# A nanobody against cytokinin riboside 5'-monophosphate phosphoribohydrolase

The starting design is a 118-residue nanobody that meets its target with all three CDR loops and part of its framework. The target is cytokinin riboside 5'-monophosphate phosphoribohydrolase from Candidatus Kaiserbacteria. Every structure and outcome here is computed, not measured.

Target sequence: MTTDLFANDKDIDQSWRVFTILAEFVQGFDMLRRYGSAVTFMGSARTLPSDPYHQAATELACMLAGEGVTIVTGGGEGIMGAANFGAYRAGGKSIGFNIKLPMEQKLNPYVTESKTFHYFFSRKVMLAYASEVYVFFPGGYGTFDELLEVLTLVQTRKIERVPIVLYSAEYWNPLVDVFKNVLAARGFINKEDLDLFVVRDTVESSFEYIADAINSRHKKRSRTENEVPTQQPS

Starting design: QVQLVESGGGLVQPGGSLRLSCAASGFEFSGYEMNWYRQVPGQGLEWVTSILGKLIINYADSVKGRFTVSRDNPKSTVSLQMNSLKPEDTGVYYCMASQGFFFEEKHWGQGTQVTVSS

Modelled complex:
């Protein structure tokens, strides 16, 4: 049996390619139905377990998972593995949305449920819809790609406004300075768009922010709930 | 099949205390946010409290400092300790389990009556 269910471009019928893409979305959204509060962690796939960022991601994910929050990553190593390990260690749900590559691919061993995508764009979409909070640790182009995608989707209201945490001012402030001093200063974004994210330097402050964000969402939703349970046994 | 069964309601004098309990079955309890709502006669539902874990807990302003929610995942129960009860706390108290952010599903209990009066 081939290891590529969605054959390379040479071997695939264009009609079948469309069905494959639709199937990835259907399967991804089906997974979203099975979990409640979720937080997505992004960061470098190269971060070693001895790195303080790896340790911080593990600890933050462990605290969140201990509260019943589902931890979502791209399923790889580094920061993704650290977050999945934290969730796994807490006995929580640990989700990986990974990508199938021509070379051998490996999910980190701490993912408890996964979906493998053949198309990068399908995976990017599902990651952007997976969670109510997004946490970005230091990383490379893939991390920046996801950050900018989520920022754009929130800015243009293609997804609901969700909290975005940038872990480490030392790492992220150079980028934030570009947003402020170049993009906003030249009118390519509004000054208010700088409020779409927060920068945090500790696990504790990150957890407090995320907890407050989850609570604020529930409080706002509860205030607008006027449905009477007349359909329940009375 | 999902079942939520509330208990612990009753008649109590102002300033008194009651402890409500909600026993859950038919779903993976630890994966659900647990909620208490109350219905005052002639009005809609009022949200009272939500609990996700041991630390992520939220209360309506009207009950903060007087009510304490807790959950016991091994026993699949959520409890509401109600202290310093007031006549305006009178109502039918409902346990509600919810899951999902984009595809939220809600399951309701049958309710338990709490009456605070002299």
């Amino acid at each position: 049996m081939t290891t590529d269910l969605f054959a390379n471009d040479k071997d695939i019928d264009q009609s079948w390619r469309v069905f494959t893409i639709l199937a990835e979305f259907v399967q991804g959204f089906d997974m979203l139905r099975r979990y409640g509060s979720a937080v997505t962690f992004m960061g470098s796939a190269r971060t070693l377990p001895s790195d303080p960022y790896h340790q911080a991601a593990t600890e933050l994910a462990c605290m969140l998972a201990g509260e019943g929050v589902t931890i979502v990553t791209g399923g790889g190593e580094g920061i993704m593995g650290a977050a999945n390990f934290g969730a796994y260690r807490a006995g929580g749900k640990s989700i990986g949305f990974n990508i199938k590559l021509p070379m051998e691919q490996k999910l980190n061993p701490y993912v408890t449920e996964s979906k493998t995508f053949h198309y990068f764009f399908s995976r990017k979409v599902m990651l952007a819809y997976a969670s109510e909070v997004y946490v970005f640790f230091p990383g490379g182009y893939g991390t920046f790609d996801e950050l900018l995608e989520v920022l754009t989707l929130v800015q243009t209201r293609k997804i609901e406004r969700v909290p975005i945490v940038l872990y480490s001012a030392e790492y992220w402030n150079p980028l934030v300075d570009v947003f402020k001093n170049v993009l906003a200063a030249r009118g390519f974004i509004n000054k208010e768009d700088l409020d779409l994210f927060v920068v945090r330097d500790t696990v504790e402050s990150s957890f407090e922010y995320i907890a407050d964000a989850i609570n604020s969402r529930h409080k706002k939703r509860s205030r607008t709930e006027n449905e009477v349970p007349t359909q329940q046994p009375s | 099949q999902v079942q939520l069964v509330e208990s612990g309601g009753g008649l109590v004098q102002p300033g008194g205390s009651l402890r409500l309990s909600c026993a859950a079955s038919g779903f993976e309890f630890s994966g659900y946010e647990m909620n208490w709502y109350r219905q005052v006669p002639g009005q809609g539902l009022e949200w009272v409290t939500s609990i996700l874990g041991k630390l992520i807990i939220n209360y309506a302003d009207s009950v903060k400092g007087r009510f304490t929610v807790s959950r016991d995942n091994p026993k699949s129960t959520v409890s509401l300790q109600m202290n310093s009860l007031k006549p305006e706390d009178t109502g039918v108290y409902y346990c509600m389990a919810s899951q999902g952010f984009f595809f939220e599903e809600k399951h309701w209990g049958q309710g338990t009556q709490v009456t605070v009066s002299s």

Numbering is sequential along each chain, not by an antibody scheme. The binder's CDR2 lies against target E67 and the helix bearing F207, A211 and I214, while E33 of CDR1 hydrogen-bonds to target H218. In CDR3, F101 rests against target E132 and R217, F102 against Y129, and F103 against F29 and R33. Each design is made from, and compared with, the best so far, called the reference.

## 1. I56V + F101K

The I56V + F101K variant is dropped, with far worse predicted binding. No reliable pose emerges. Valine shortens a side chain that lay against target A211 and I214, and lysine replaces an aromatic ring with a positive charge near target E132 and R217. Either swap could be responsible.

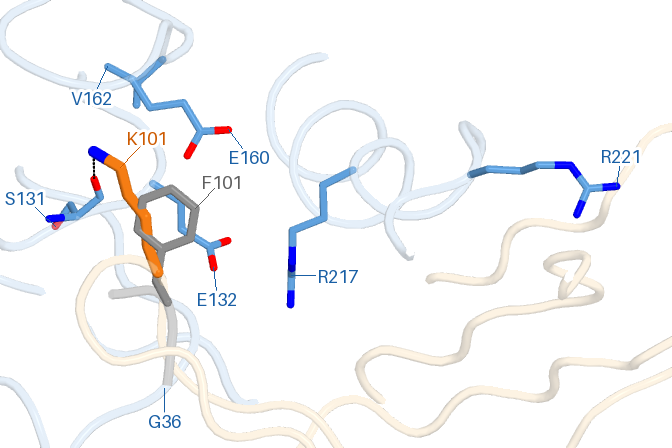
F101K near target E132 and R217, with the old side chain gray, the new one orange and target residues blue. The close-ups each come from a single predicted structure, whose polar contacts are dashed; the discussion ignores those that don't recur across predictions.

## 2. L52A + L55F + F101M

Predicted binding after L52A + L55F + F101M is greatly reduced. In the reference, binder L52 only grazes the target, L55 leans on target E67 and F207, and F101 meets target E132 and R217. The variant cannot be placed with confidence, so its contacts offer no explanation.

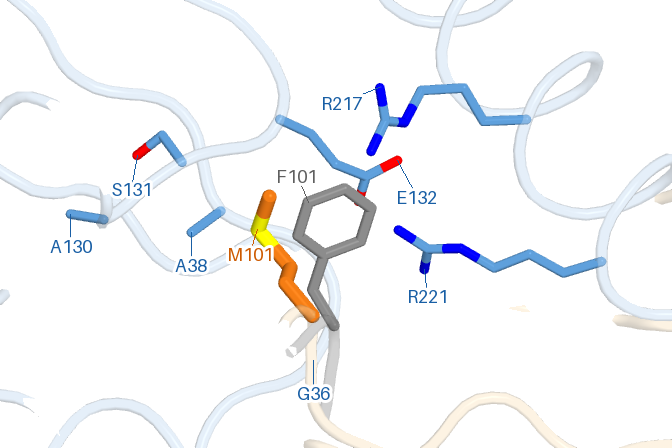
F101M beside target S131, E132 and R217.

## 3. E33R

E33R is a predicted improvement on the reference and is carried forward. Like the glutamate, the arginine lies against target H218, but it hydrogen-bonds to target S37 instead. Its longer reach and hydrogen-bond donors may suit this site, or the benefit may lie in removing the negative charge.

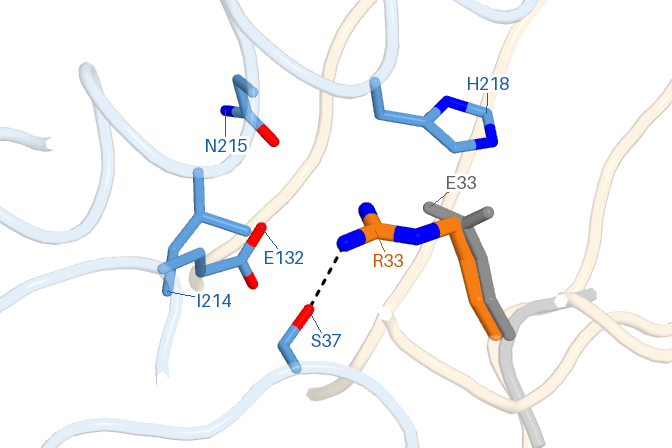
Binder E33R among target S37, E132, I214 and H218.

## 4. F101H + F102L

With F101H + F102L, the nanobody is expected to bind less readily. Binder F101 sat against target S131, E132 and R217, whereas the histidine only brushes its surroundings. L102 keeps the contact with target Y129, and binder R33 leaves target H218 for E132 and I214. The looser fit at 101 is a plausible cost.

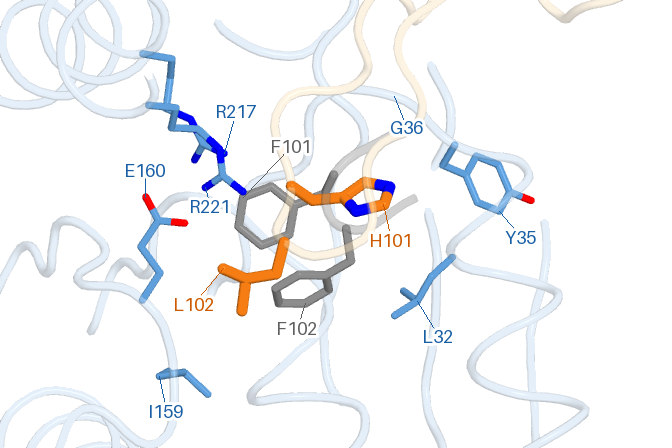
F101H + F102L with target L32, Y35, G36 and R217.

## 5. F102L

The F102L variant shows no predicted gain or loss, so the reference keeps F102. The leucine meets target F29 where the ring met Y129, suggesting that a smaller hydrophobic group can serve here. It also implicates H101, alone or together with L102, in the preceding loss.

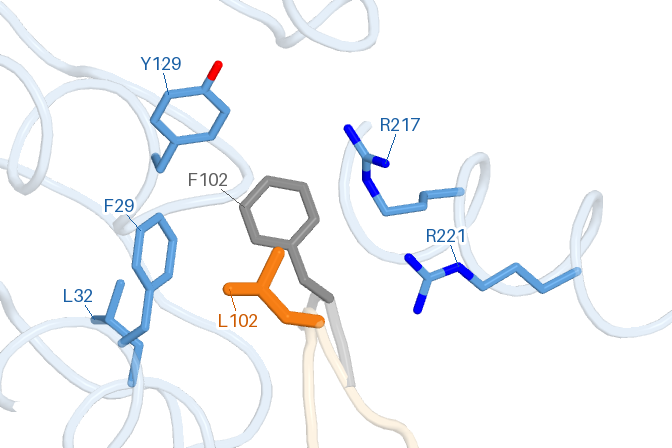
F102L near target F29, L32 and Y129.

## 6. R33L + F101H

Predicted binding after R33L + F101H is improved, and this becomes the reference. The pose shifts. Binder position 33 gives up target S37 and H218 to rest against I214 and R217, whose aliphatic portions suit leucine. H101 hydrogen-bonds to the backbone of target L32, and binder G31 pairs backbone to backbone with target S37.

The histidine that found little to hold in design 4 now has a partner. Its value seems to depend on the residue at binder position 33 and the accompanying pose.

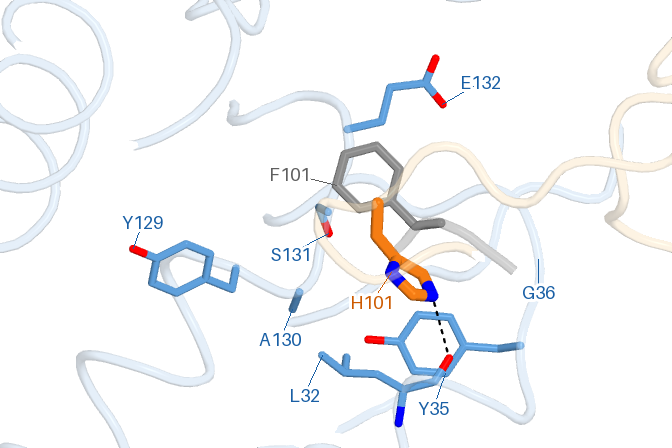
F101H among target L32, Y35, G36 and S131.

## 7. L55Y + S98D + R104 from E104R

L55Y + S98D + E104R is a computed improvement on the reference, and all three swaps are kept. At binder position 98, a hydrogen bond to target R217 becomes a salt bridge. Binder E104 merely skimmed target S222, whereas arginine forms a salt bridge with E160. Y55 retains target E67 but loses F207, and H101 adds a hydrogen bond to the backbone of target Y35. Charge pairing is a likely reason for the gain, though no swap is isolated.

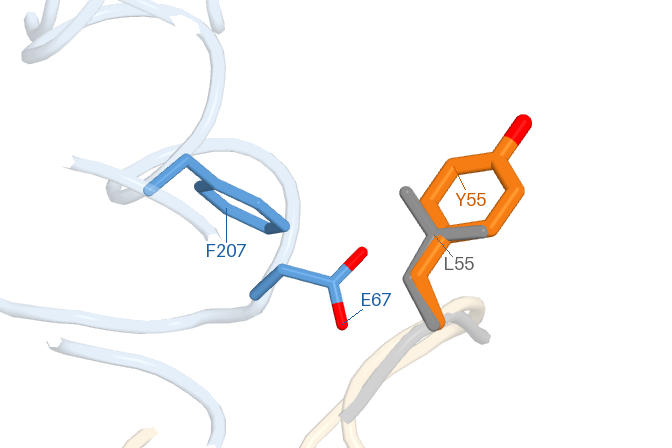
L55Y beside target E67 and F207.

## 8. Q99N + H101F + R104N

Carrying Q99N + H101F + R104N, the nanobody is predicted to bind less readily. The shorter N99 loses glutamine's side-chain hydrogen bonds to the backbone of target R33 and Y35. F101 settles against target F29, L32, R33 and A130 but cannot make histidine's hydrogen bonds, and N104 forfeits the salt bridge to target E160. The new packing apparently fails to repay these polar losses.

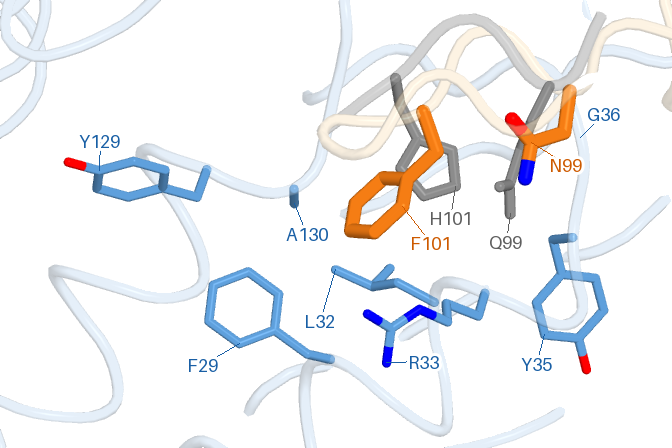
H101F + Q99N with target F29, L32, R33 and Y35.

## 9. I56L

The I56L variant is dropped because its modelled binding is worse. Leucine touches the same target residues as isoleucine: E67, F207, A211 and I214. Nearby, however, binder L33 loses target I214 and binder L52 loses target E67. Isoleucine's branching close to the backbone may help seat these neighbours.

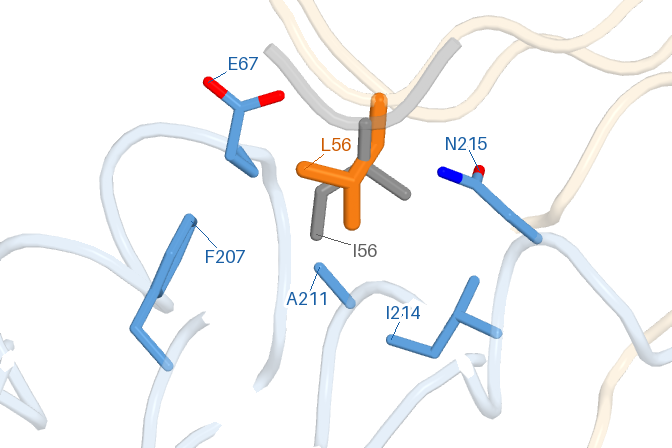
I56L against target E67, F207, A211 and I214.

## 10. G31H + K54Y

Predicted binding after G31H + K54Y is reduced. H31 preserves the backbone pairing with target S37, adds a hydrogen bond to the backbone of target G68 and touches K93. Y54, like the lysine, holds target E67 through its own backbone. Binder L52 slips off E67, but the contacts do not clearly explain the decline.

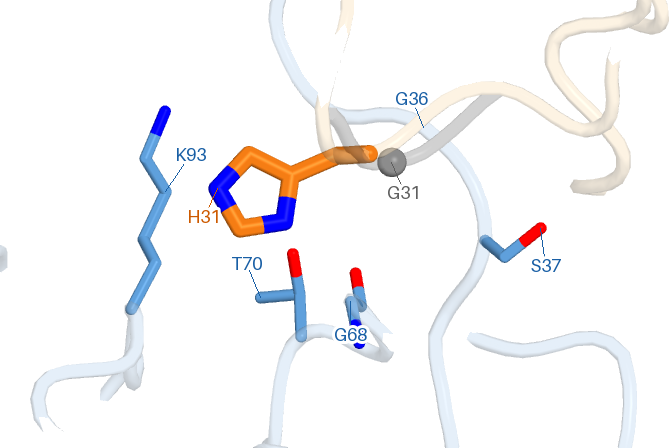
G31H near target S37, G68 and K93.

## 11. G100R + F102M + E105W

G100R + F102M + E105W is a predicted regression from the reference. Neither R100 nor W105 finds a lasting partner, and the salt bridge from binder E105 to target R33 disappears. M102 keeps target Y129 but not F29. The pose shifts, breaking hydrogen bonds made by binder D98, Q99 and H101. Replacing a flexible glycine may distort the loop, though the lost salt bridge could matter as much.

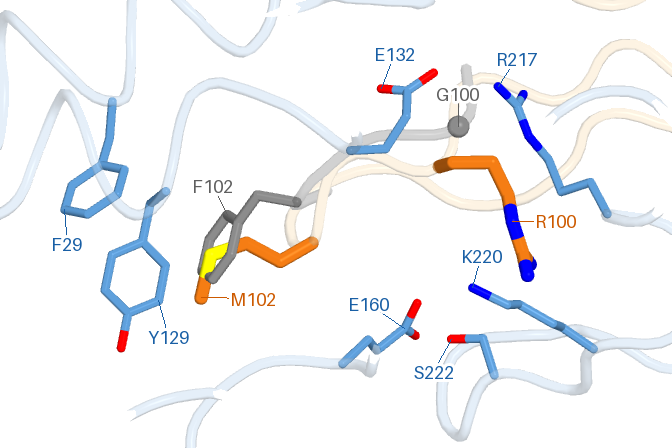
G100R + F102M with target F29, Y129, E132 and R217.

## 12. S30N + G53L

With S30N + G53L, the nanobody is expected to bind less readily. Both original residues only graze the target around E67. N30 makes no persistent contact, while L53 gains packing and a backbone hydrogen bond with E67. Binder L52 loses target I214, so the added bulk may engage one spot at the expense of another.

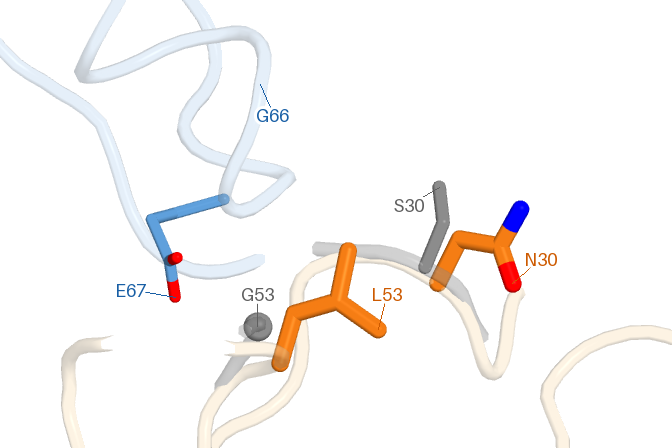
G53L + S30N near target G66 and E67.

## 13. F103L

The F103L variant brings neither gain nor loss in predicted binding, and F103 stays. The ring spans target F29, L32 and R33, whereas leucine reaches only R33. The wider aromatic footprint appears dispensable when a hydrophobic side chain remains.

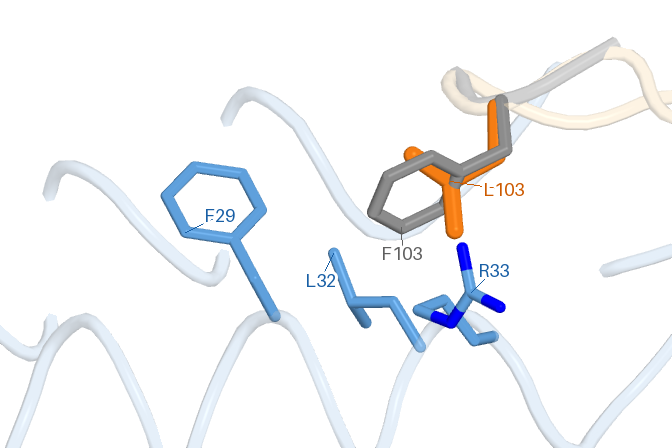
F103L beside target F29, L32 and R33.

## 14. S50P + F103S

Predicted binding after S50P + F103S is sharply reduced. Serine abandons the target patch of F29, L32 and R33. P50 presses on target N215, which S50 scarcely reached, and in the shifted pose binder N58 loses its hydrogen bond to that residue. Lost hydrophobic contact at 103 and proline's constraint on the backbone are both credible causes.

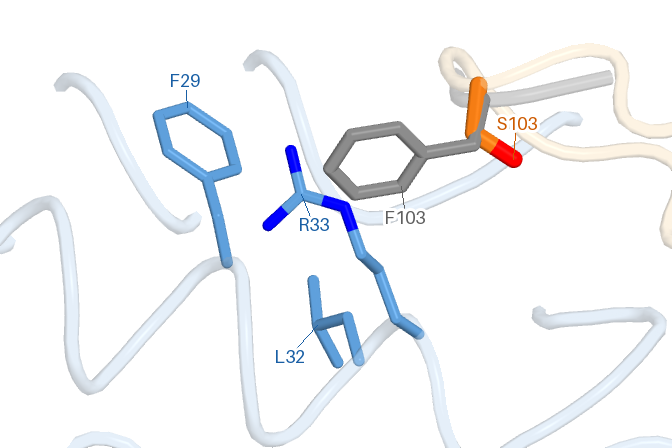
F103S with target F29, L32 and R33.

## 15. D98Q + H101F

D98Q + H101F is a large computed regression from the reference. Neutral Q98 still touches target R217 but loses the salt bridge and backbone hydrogen bond. F101 lies against target S131 and E132, without histidine's bonds to the L32 and Y35 backbone. Binder Q99 also loses its pairing with target S37. This suggests an interdependent polar network, though the effects of the two swaps cannot be separated.

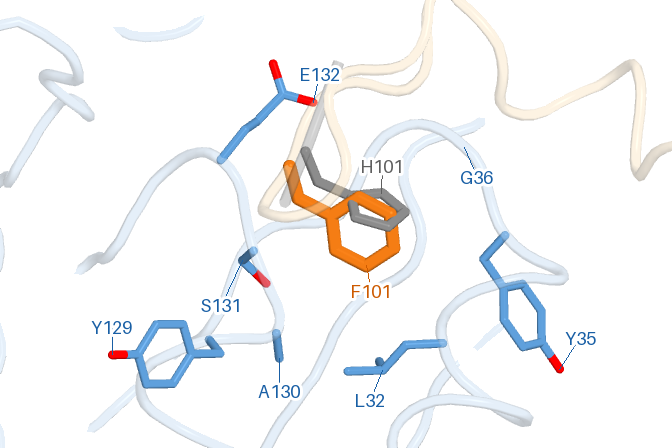
H101F among target L32, Y35, S131 and E132.

## 16. E28D

With E28D, the nanobody is predicted to bind as before, and the reference stands. Aspartate keeps glutamate's salt bridge to target K93, probably because the flexible lysine accommodates either length.

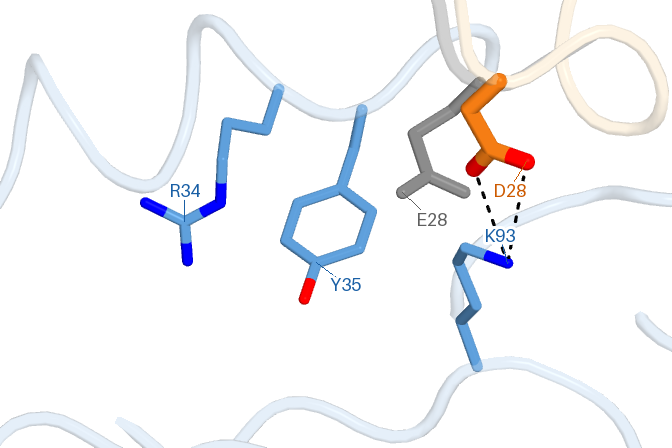
E28D near target R34, Y35 and K93.

## The best design and what the predictions favor

Design 7 is the best overall, with far better predicted binding than the start and a confidently modelled interface. It carries E33L + L55Y + S98D + F101H + E104R.

Final design: QVQLVESGGGLVQPGGSLRLSCAASGFEFSGYLMNWYRQVPGQGLEWVTSILGKYIINYADSVKGRFTVSRDNPKSTVSLQMNSLKPEDTGVYYCMADQGHFFREKHWGQGTQVTVSS

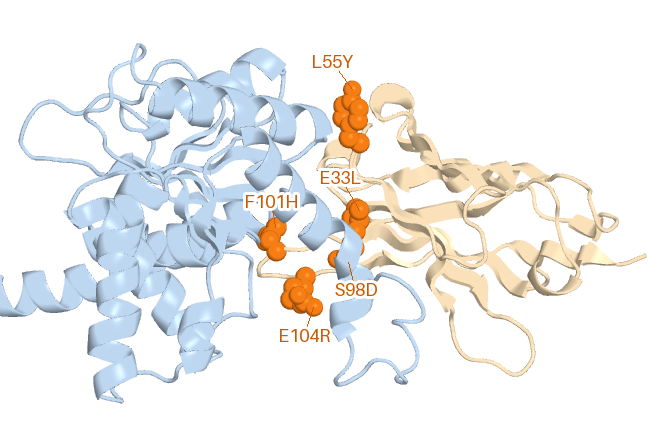
The whole final complex, with the target pale blue, the binder pale orange and side chains that differ from the start as orange spheres.

The predictions favor a binder that hydrogen-bonds to the target backbone between L32 and S37, here through G31, Q99 and H101. Histidine at 101 is favored in the company of binder L33, which covers target I214 and R217. Complementary charges surround this core: binder D98, R104, E105 and an acid at 28 pair with target R217, E160, R33 and K93 respectively. Most of this evidence comes from combined swaps, so it supports the arrangement more firmly than any one member.

Hydrophobic positions differ in tolerance. Binder position 56 prefers isoleucine to leucine against the target helix at F207, A211 and I214, while 102 and 103 each accept leucine in place of phenylalanine. The CDR2 backbone holds target E67, with binder L52 packed alongside.

The predictions discourage combinations that strip polar contacts from CDR3, put bulky residues at binder glycines 31, 53 or 100, or pair proline at 50 with serine at 103. They favor preserving the existing fit over adding contacts that unseat a neighbour.